Designing a minibinder against a Lachnospiraceae DUF2513 protein

This site asks a binder to pair with exposed backbone, cover aromatic and other nonpolar side chains, and accommodate several acidic groups, all in a small area. The target is a DUF2513 domain-containing protein from Lachnospiraceae, possibly a single domain of it, and the binder has 77 residues. Every structure and binding effect described here is computed, not measured.

Target sequence: MKLNPECIRDILFEIESETSFGISFEYEPTRGKVAERLQKYEPEEVFYHIKQCELNGYLYNVSWYMDPSCMVTDLMPKAHSFLSDIREDTNWSKTKEISKKVGSASLNALTEIATGVISSLIQKQLGLQ

Starting binder: QKYFLSRFKFDNEVSSPEVEKVKAEAEEQMDEIEKAVLAAESMDEADKEKVYEAAVDAGIRVYIKLWRVKKKAREAQ

Folding the sequences together gives this model.
């Protein structure tokens, strides 16, 4: 399946919003336990992108259930940094635009692009080159 | 990376000849998955974990196939 940056962003933001000390995120499409932010995606797309986030080190302690469901204990620091970089809509839009120009971007490439967008903005605001 | 075996319940929200066929196939696949898991009981922990991963992955694929055929049946109405 081709990576969908919007699905990745929505998954990571939902996990951020639901997780805290002692509270995990759950995705359980068979029992209607699907956050509003994720309802626009088919279950296959959500499961695929959660797996991609896990494989790329964005998620802490992921459990997979055959019923089917998925539990995520928390985000890794890498995911928090990525979300911080793209939280502003203009930065997210620039990140997506650059990602589209380079073709099928990996999740790691998407993160590097987001970091570059933020670094460029900081240098411009501080008058540095 | 934990894999947990829990067997889902097939609902009857949508029914068609194709839905019932895929549902019967899914029940057979779940039986084969359970048999493979039971056969793995005597393996070491590393090999047993690989069997659990494969079993959960297969179960999720069974669900996705059933979900697609149910969606097609809903849209045909």
């Amino acid at each position: 399946m081709k990576l969908n940056p919007e699905c990745i962003r929505d998954i990571l933001f939902e996990i951020e919003s639901e997780t805290s000390f002692g509270i995990s995120f759950e995705y359980e499409p068979t029992r209607g336990k699907v956050a509003e932010r994720l309802q626009k995606y088919e279950p296959e797309e959500v499961f695929y992108h959660i797996k991609q986030c896990e494989l790329n080190g964005y998620l802490y302690n992921v459990s997979w259930y055959m019923d089917p469901s998925c539990m995520v204990t928390d985000l890794m620091p890498k995911a928090h940094s990525f979300l911080s970089d793209i939280r502003e809509d203009t930065n997210w839009s620039k990140t997506k635009e650059i990602s589209k120009k380079v073709g099928s971007a990996s999740l790691n490439a998407l993160t590097e692009i987001a970091t570059g967008v933020i670094s460029s903005l900081i240098q411009k605001q501080l008058g540095l080159q | 990376q934990k894999y947990f075996l829990s067997r889902f319940k097939f609902d009857n929200e949508v029914s068609s000849p194709e839905v019932e066929k895929v549902k019967a196939e899914a029940e057979e696949q779940m039986d084969e998955i359970e048999k493979a898991v039971l056969a793995a009981e005597s393996m070491d922990e590393a090999d047993k974990e690989k069997v659990y991963e494969a079993a959960v992955d297969a179960g999720i694929r069974v669900y996705i196939k059933l979900w697609r055929v149910k969606k097609k049946a809903r849209e045909a109405q």

At the start, the binder's N-terminal loop runs along a target strand and the loop after it. Binder K2, F4 and S6 make backbone hydrogen bonds along target W64, M66 and D67. From the binder's second helix, V56, I60 and Y63 cover a nonpolar surface that includes target F47, W64 and P68, while R68 and K71 form salt bridges with target E44 and E42. All swaps are in the binder, and each candidate is built from the best design so far.

Candidate 1. K2R ranks lower than the starting design. The loop lysine makes a backbone hydrogen bond with target W64, whereas the arginine only grazes target Y65. Binder Y63 also loses its packing against target P29 and P43. The charge is conserved, so the bulkier guanidinium may be unsettling the loop. K2 stays.

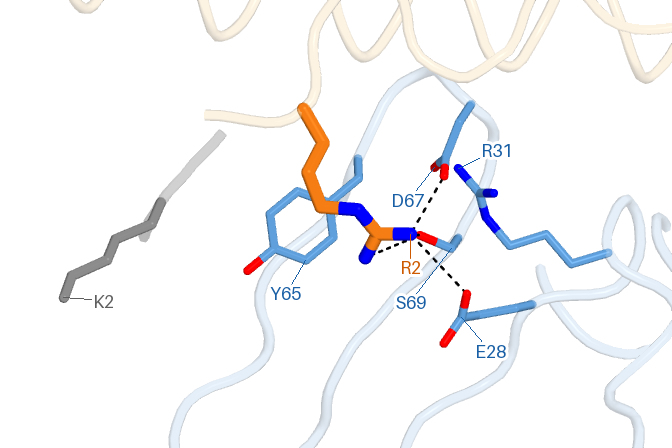
K2R near target Y65 and D67, with the old binder laid onto the new pose, the old side chain gray, the new one orange and target residues blue. Only one of the repeated predictions is pictured each time, with dashes for its possible hydrogen bonds; some don't hold up in repeat predictions, and the text doesn't count them.

Candidate 2. S6D with K71L is predicted to diminish binding sharply. The original S6 hydrogen-bonds to target D67, and K71 pairs with target E42. The variant has no reliable modelled pose. An acid beside an acid and a lost salt bridge are both plausible costs, but this pair cannot separate them. Neither swap is kept.

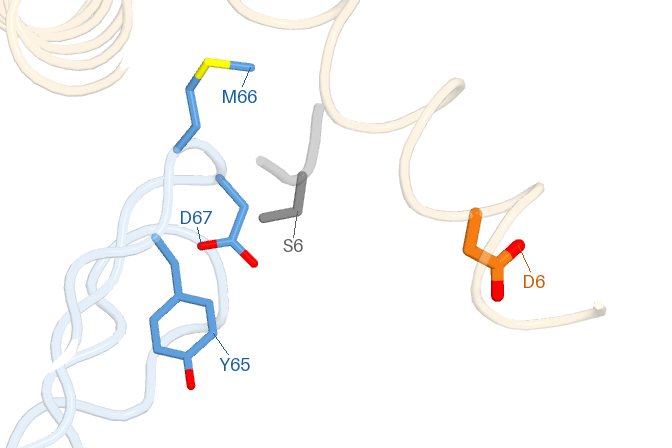
S6D laid onto the earlier design's pose, beside target Y65, M66 and D67.

Candidate 3. L5M ranks higher and becomes the best design so far. The loop leucine packs against target M66, and the methionine touches it only lightly, so the contacts do not explain the gain. A flexible, unbranched side chain may simply be easier to fit here.

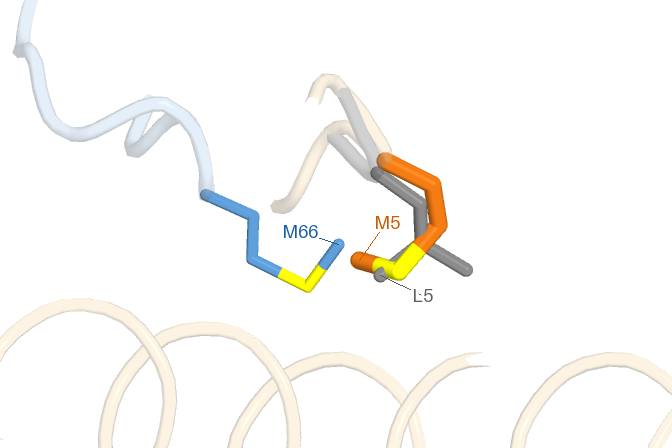
L5M beside target M66.

Candidate 4. M5E ranks far lower. The methionine's light contact with target M66 gives way to a complex that cannot be placed with confidence. A carboxylate is probably a poor neighbour for that nonpolar side chain, especially with target D67 next along the chain. M5 stays.

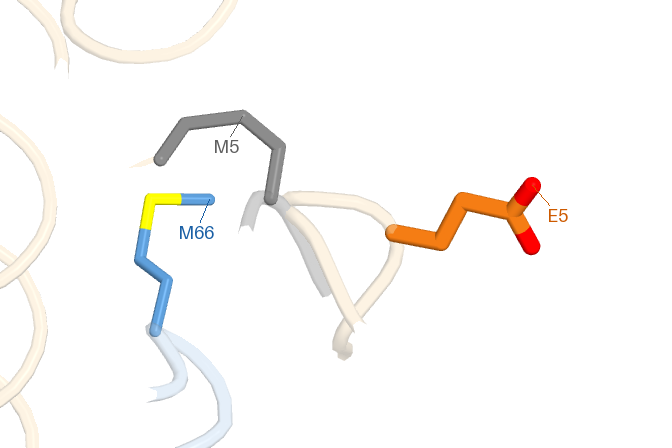
M5E laid onto the earlier design's pose, near target M66.

Candidate 5. S6D, now alone, is predicted to diminish binding greatly. The aspartate keeps the backbone hydrogen bond with target D67, but loses the serine's additional hydrogen bond and packing and brings two negative charges together. Binder M5 settles more closely against target M66, without rescuing the design. Repulsion and the missing hydroxyl are the likely causes, and S6 is retained.

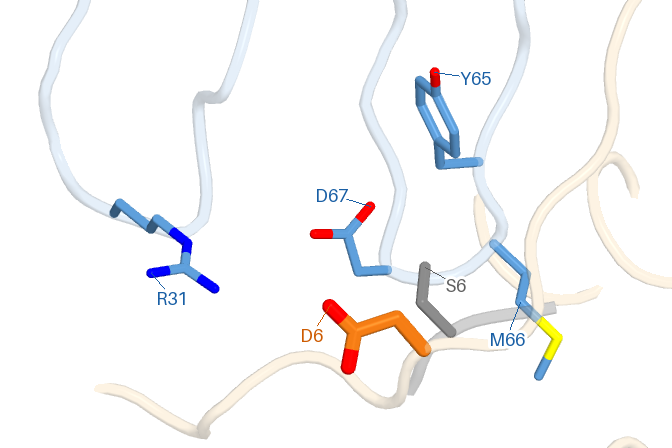
S6D among target R31, Y65, M66 and D67.

Candidate 6. With E34N, the design ranks much lower. This glutamate in the binder's first helix makes only marginal contact with target M66, yet the variant yields no dependable pose. So little contact does not account for the loss, though asparagine's weaker preference for helices could contribute. The swap is dropped.

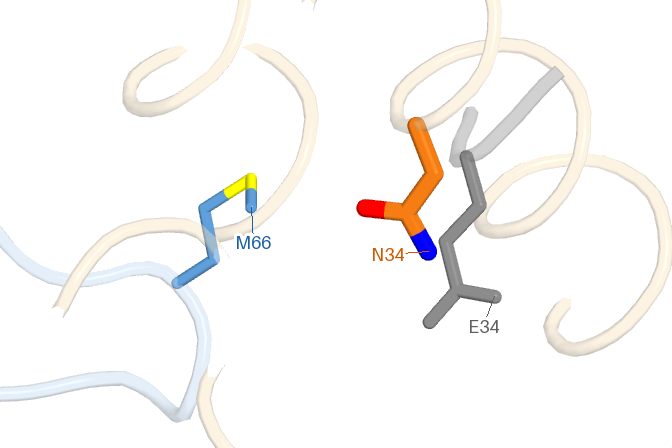
E34N with target M66.

Candidate 7. S6R with Y63L ranks far lower. In place of the serine's hydrogen bonds to target D67, the arginine forms a salt bridge with it, hydrogen-bonds to target S69 and packs on Y65, but it also approaches the positive target R31. On the second helix, leucine reaches target D67 and P68 while giving up the tyrosine's contacts with P29, T30 and P43. Binder Y3 gains a hydrogen bond to target K51. The new contacts evidently do not offset the costs, which cannot be assigned to one swap. Both are discarded.

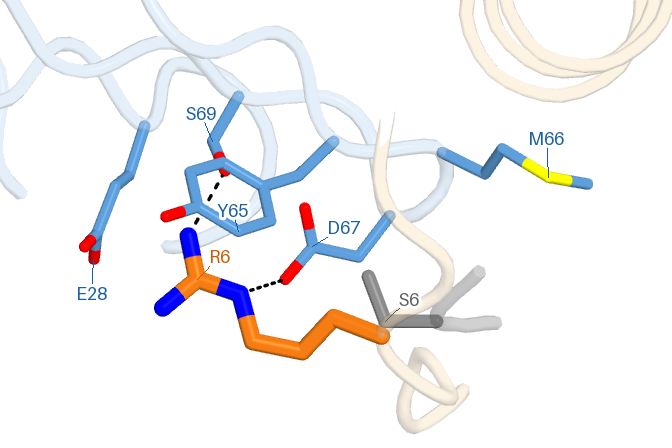
S6R among target E28, Y65, D67 and S69.

Candidate 8. Q1V is predicted to diminish binding substantially. The terminal glutamine just brushes target S63, and with valine the binder's position becomes uncertain. No substantial contact explains this result. Q1 remains.

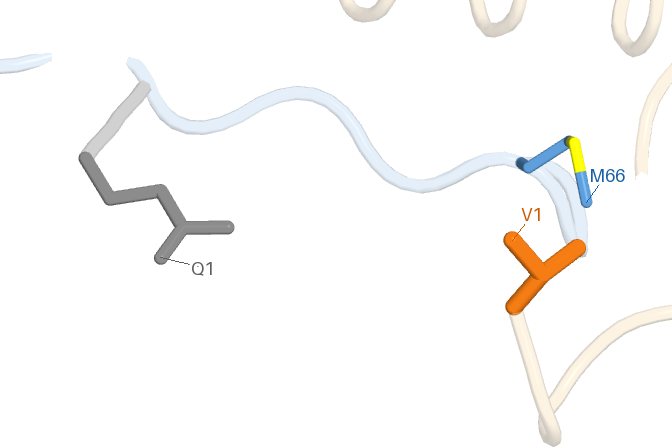
Q1V laid onto the earlier design's pose, with target M66.

Candidate 9. Q1E also ranks far lower. Glutamate brushes target S63 just as glutamine does, so the contacts again offer no explanation. Neutral, polar glutamine fares better than either the nonpolar or the acidic replacement, and it is kept.

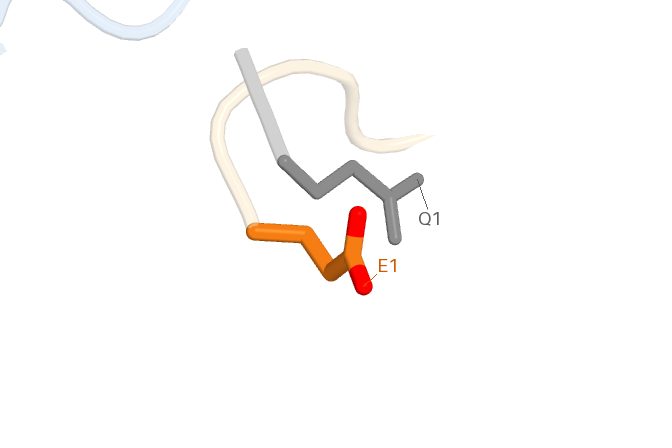
Q1E, with no target residue close enough to be drawn.

Candidate 10. Y3F with R7Y brings a steep drop in rank. Before these loop swaps, Y3 packs on target W64 and R7 lies at the edge of target D67; afterwards no trustworthy pose emerges. The pair removes a hydroxyl at one position and a positive charge near an acid at the other, and either could matter. Neither swap carries forward.

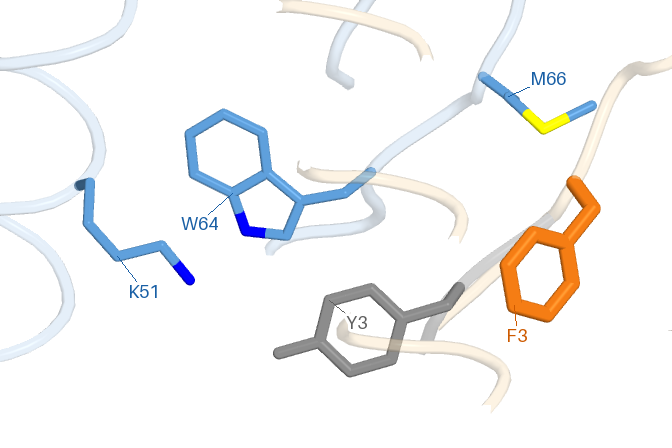
Y3F laid onto the earlier design's pose, near target K51, W64 and M66.

Candidate 11. I33Y is predicted to boost binding and joins M5 in the best design so far. The isoleucine in the first helix packs on target M66, while the tyrosine scarcely reaches it. The loop shifts too: binder S6 trades its backbone-to-backbone bond with target D67 for side-chain hydrogen bonds to the backbone of M66 and D67. Binder F8 leaves target D67, and K2 comes near the like-charged target K51. The benefit may be indirect, arising from how the helix supports the loop.

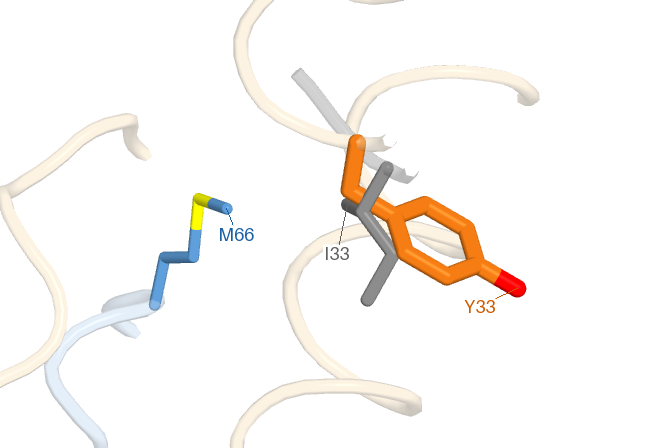
I33Y beside target M66.

Candidate 12. K2R with V56I ranks much lower. By now K2 forms a salt bridge with target E54 and packs on W64. Arginine keeps the backbone bond with W64 but loses both of those contacts, resting on target S63 instead. On the second helix, valine covers target W64, Y65 and M66, whereas isoleucine covers only W64. Binder F4 and S6 lose hydrogen bonds to the target's M66 backbone, and Y3 lifts off W64. The larger residues may pry the loop away, but only K2R has been tried alone. Both are rejected.

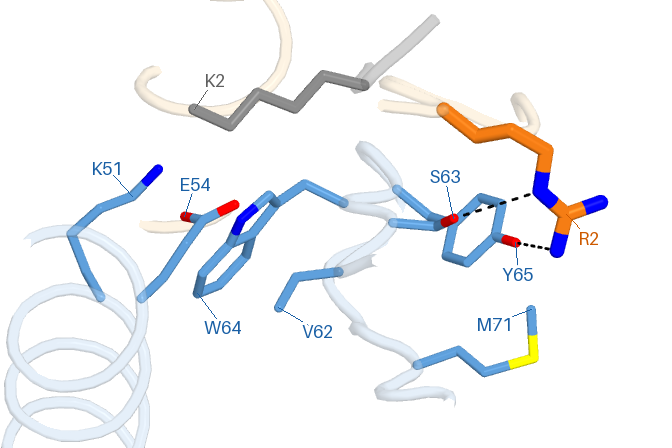
K2R near target K51, E54, S63 and W64.

Candidate 13. Y63V with W67N is predicted to diminish binding severely. Binder Y63 hydrogen-bonds to the backbone of target P29 and packs on P29, T30, P43 and P68, while W67 covers target E42 and P43. With both rings gone, the model cannot settle on a pose. Aromatic faces pack well against prolines, and the smaller side chains probably cannot span this surface, although their separate effects are unknown. Both aromatics stay.

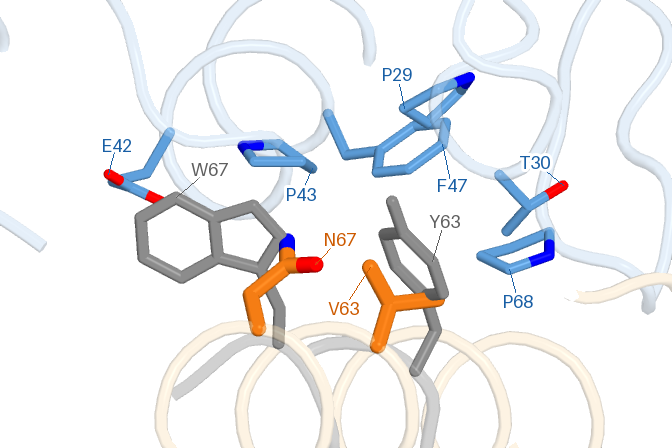
Y63V and W67N with target P29, T30, E42, P43 and P68.

Candidate 14. G59S with I60R ranks far lower. Where glycine hardly meets target M66 and P68, serine packs on M66 and hydrogen-bonds to its backbone. Arginine keeps the isoleucine's contacts with target F47 and P68 but loses W64. Binder S6 also gives up its side-chain bonds to the backbone of target M66 and D67. The new serine may compete with S6, and the arginine puts charge on a nonpolar patch. Either could be responsible, and neither is kept.

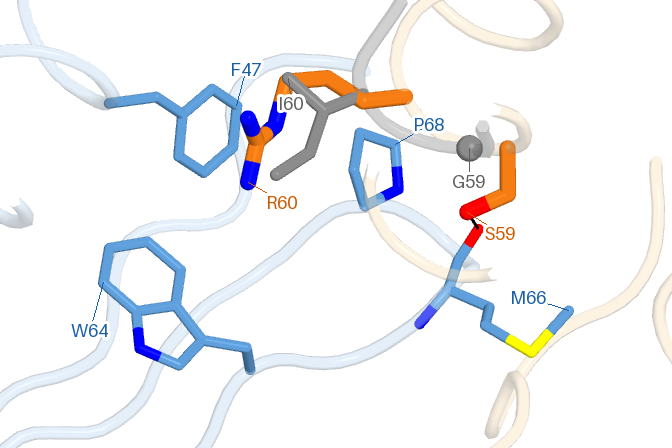
G59S and I60R with target F47, W64, M66 and P68.

Candidate 15. S6T with F8M ranks higher, and both swaps enter the best design so far. Threonine keeps the serine's hydrogen bonds to the backbone of target M66 and D67, while restoring the backbone-to-backbone bond and the further hydrogen bond with D67. At position 8, packing moves from target P68 to D67, and binder M5 now packs on target M66. Threonine's branching may hold the loop extended while preserving the hydroxyl, but the credit belongs to the pair.

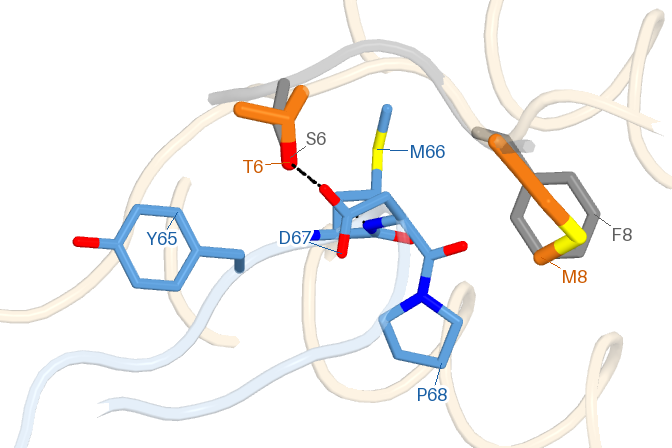
S6T and F8M beside target Y65, M66, D67 and P68.

Candidate 16. M5N with M8W is predicted to diminish binding markedly. The methionines pack on target M66 and D67 respectively, while both replacements make only glancing contacts. Further along the loop, binder K2 loses its salt bridge with target E54 and its backbone bond and packing with W64. A polar residue at 5, a bulky one at 8, or both may pull the loop out of place. The methionines are retained.

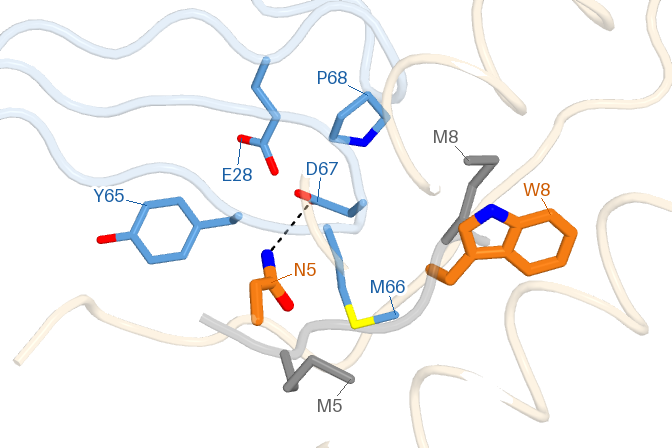
M5N and M8W near target M66, D67 and P68.

Candidate 17. I64Y ranks far lower. Like isoleucine, the tyrosine on the second helix packs on target E44, and it adds packing and a hydrogen bond with target E42. However, binder R68 loses its salt bridge with E44, M5 leaves target M66, and T6 loses its bond to the M66 backbone. The large ring seems to gain local contacts at the expense of the wider fit. I64 stays.

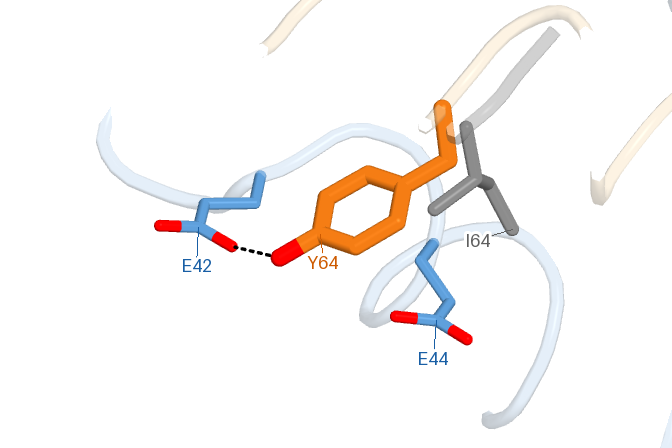
I64Y beside target E42 and E44.

The best design overall is candidate 15, which carries L5M, S6T, F8M and I33Y. It ranks far higher than the start, and its interface is predicted with confidence.

Final binder: QKYFMTRMKFDNEVSSPEVEKVKAEAEEQMDEYEKAVLAAESMDEADKEKVYEAAVDAGIRVYIKLWRVKKKAREAQ

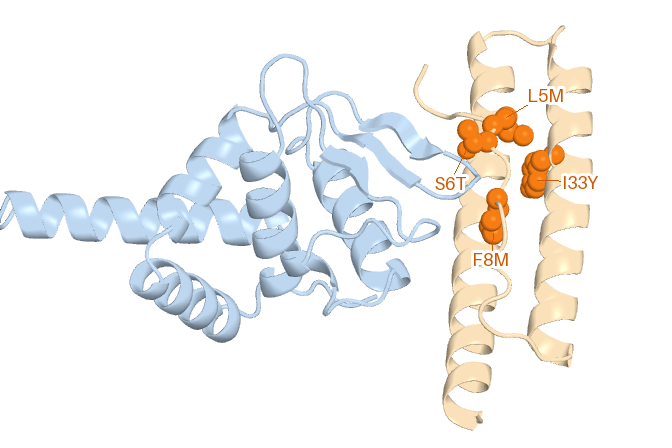
The whole final complex, with the target pale blue, the binder pale orange and side chains that differ from the start as orange spheres.

The predictions favor a binder loop that follows the target backbone from W64 to D67, held by binder K2, F4 and T6. Position 2 suits lysine, which can reach target E54, and Y3 packs on target W64. Position 5 favors flexible, nonpolar methionine beside target M66. Position 6 appears to need a small, neutral hydroxyl side chain, with threonine best when paired with M8. Tyrosine at 33 and the original Q1 and E34 are also preferred, despite making little direct contact.

On the second helix, the favored designs keep compact V56, G59 and I60 over the nonpolar surface, aromatic Y63 and W67 against the target's prolines, and I64 beside the salt bridges from R68 and K71 to target E44 and E42. Apart from I64 and the untouched R68, these positions were changed only in pairs, so their individual roles are less certain. The predictions argue against acids at binder positions 1, 5 and 6, arginine at 2, shrinking both helix aromatics, and larger side chains that gain a local contact while disturbing the loop's hydrogen bonds.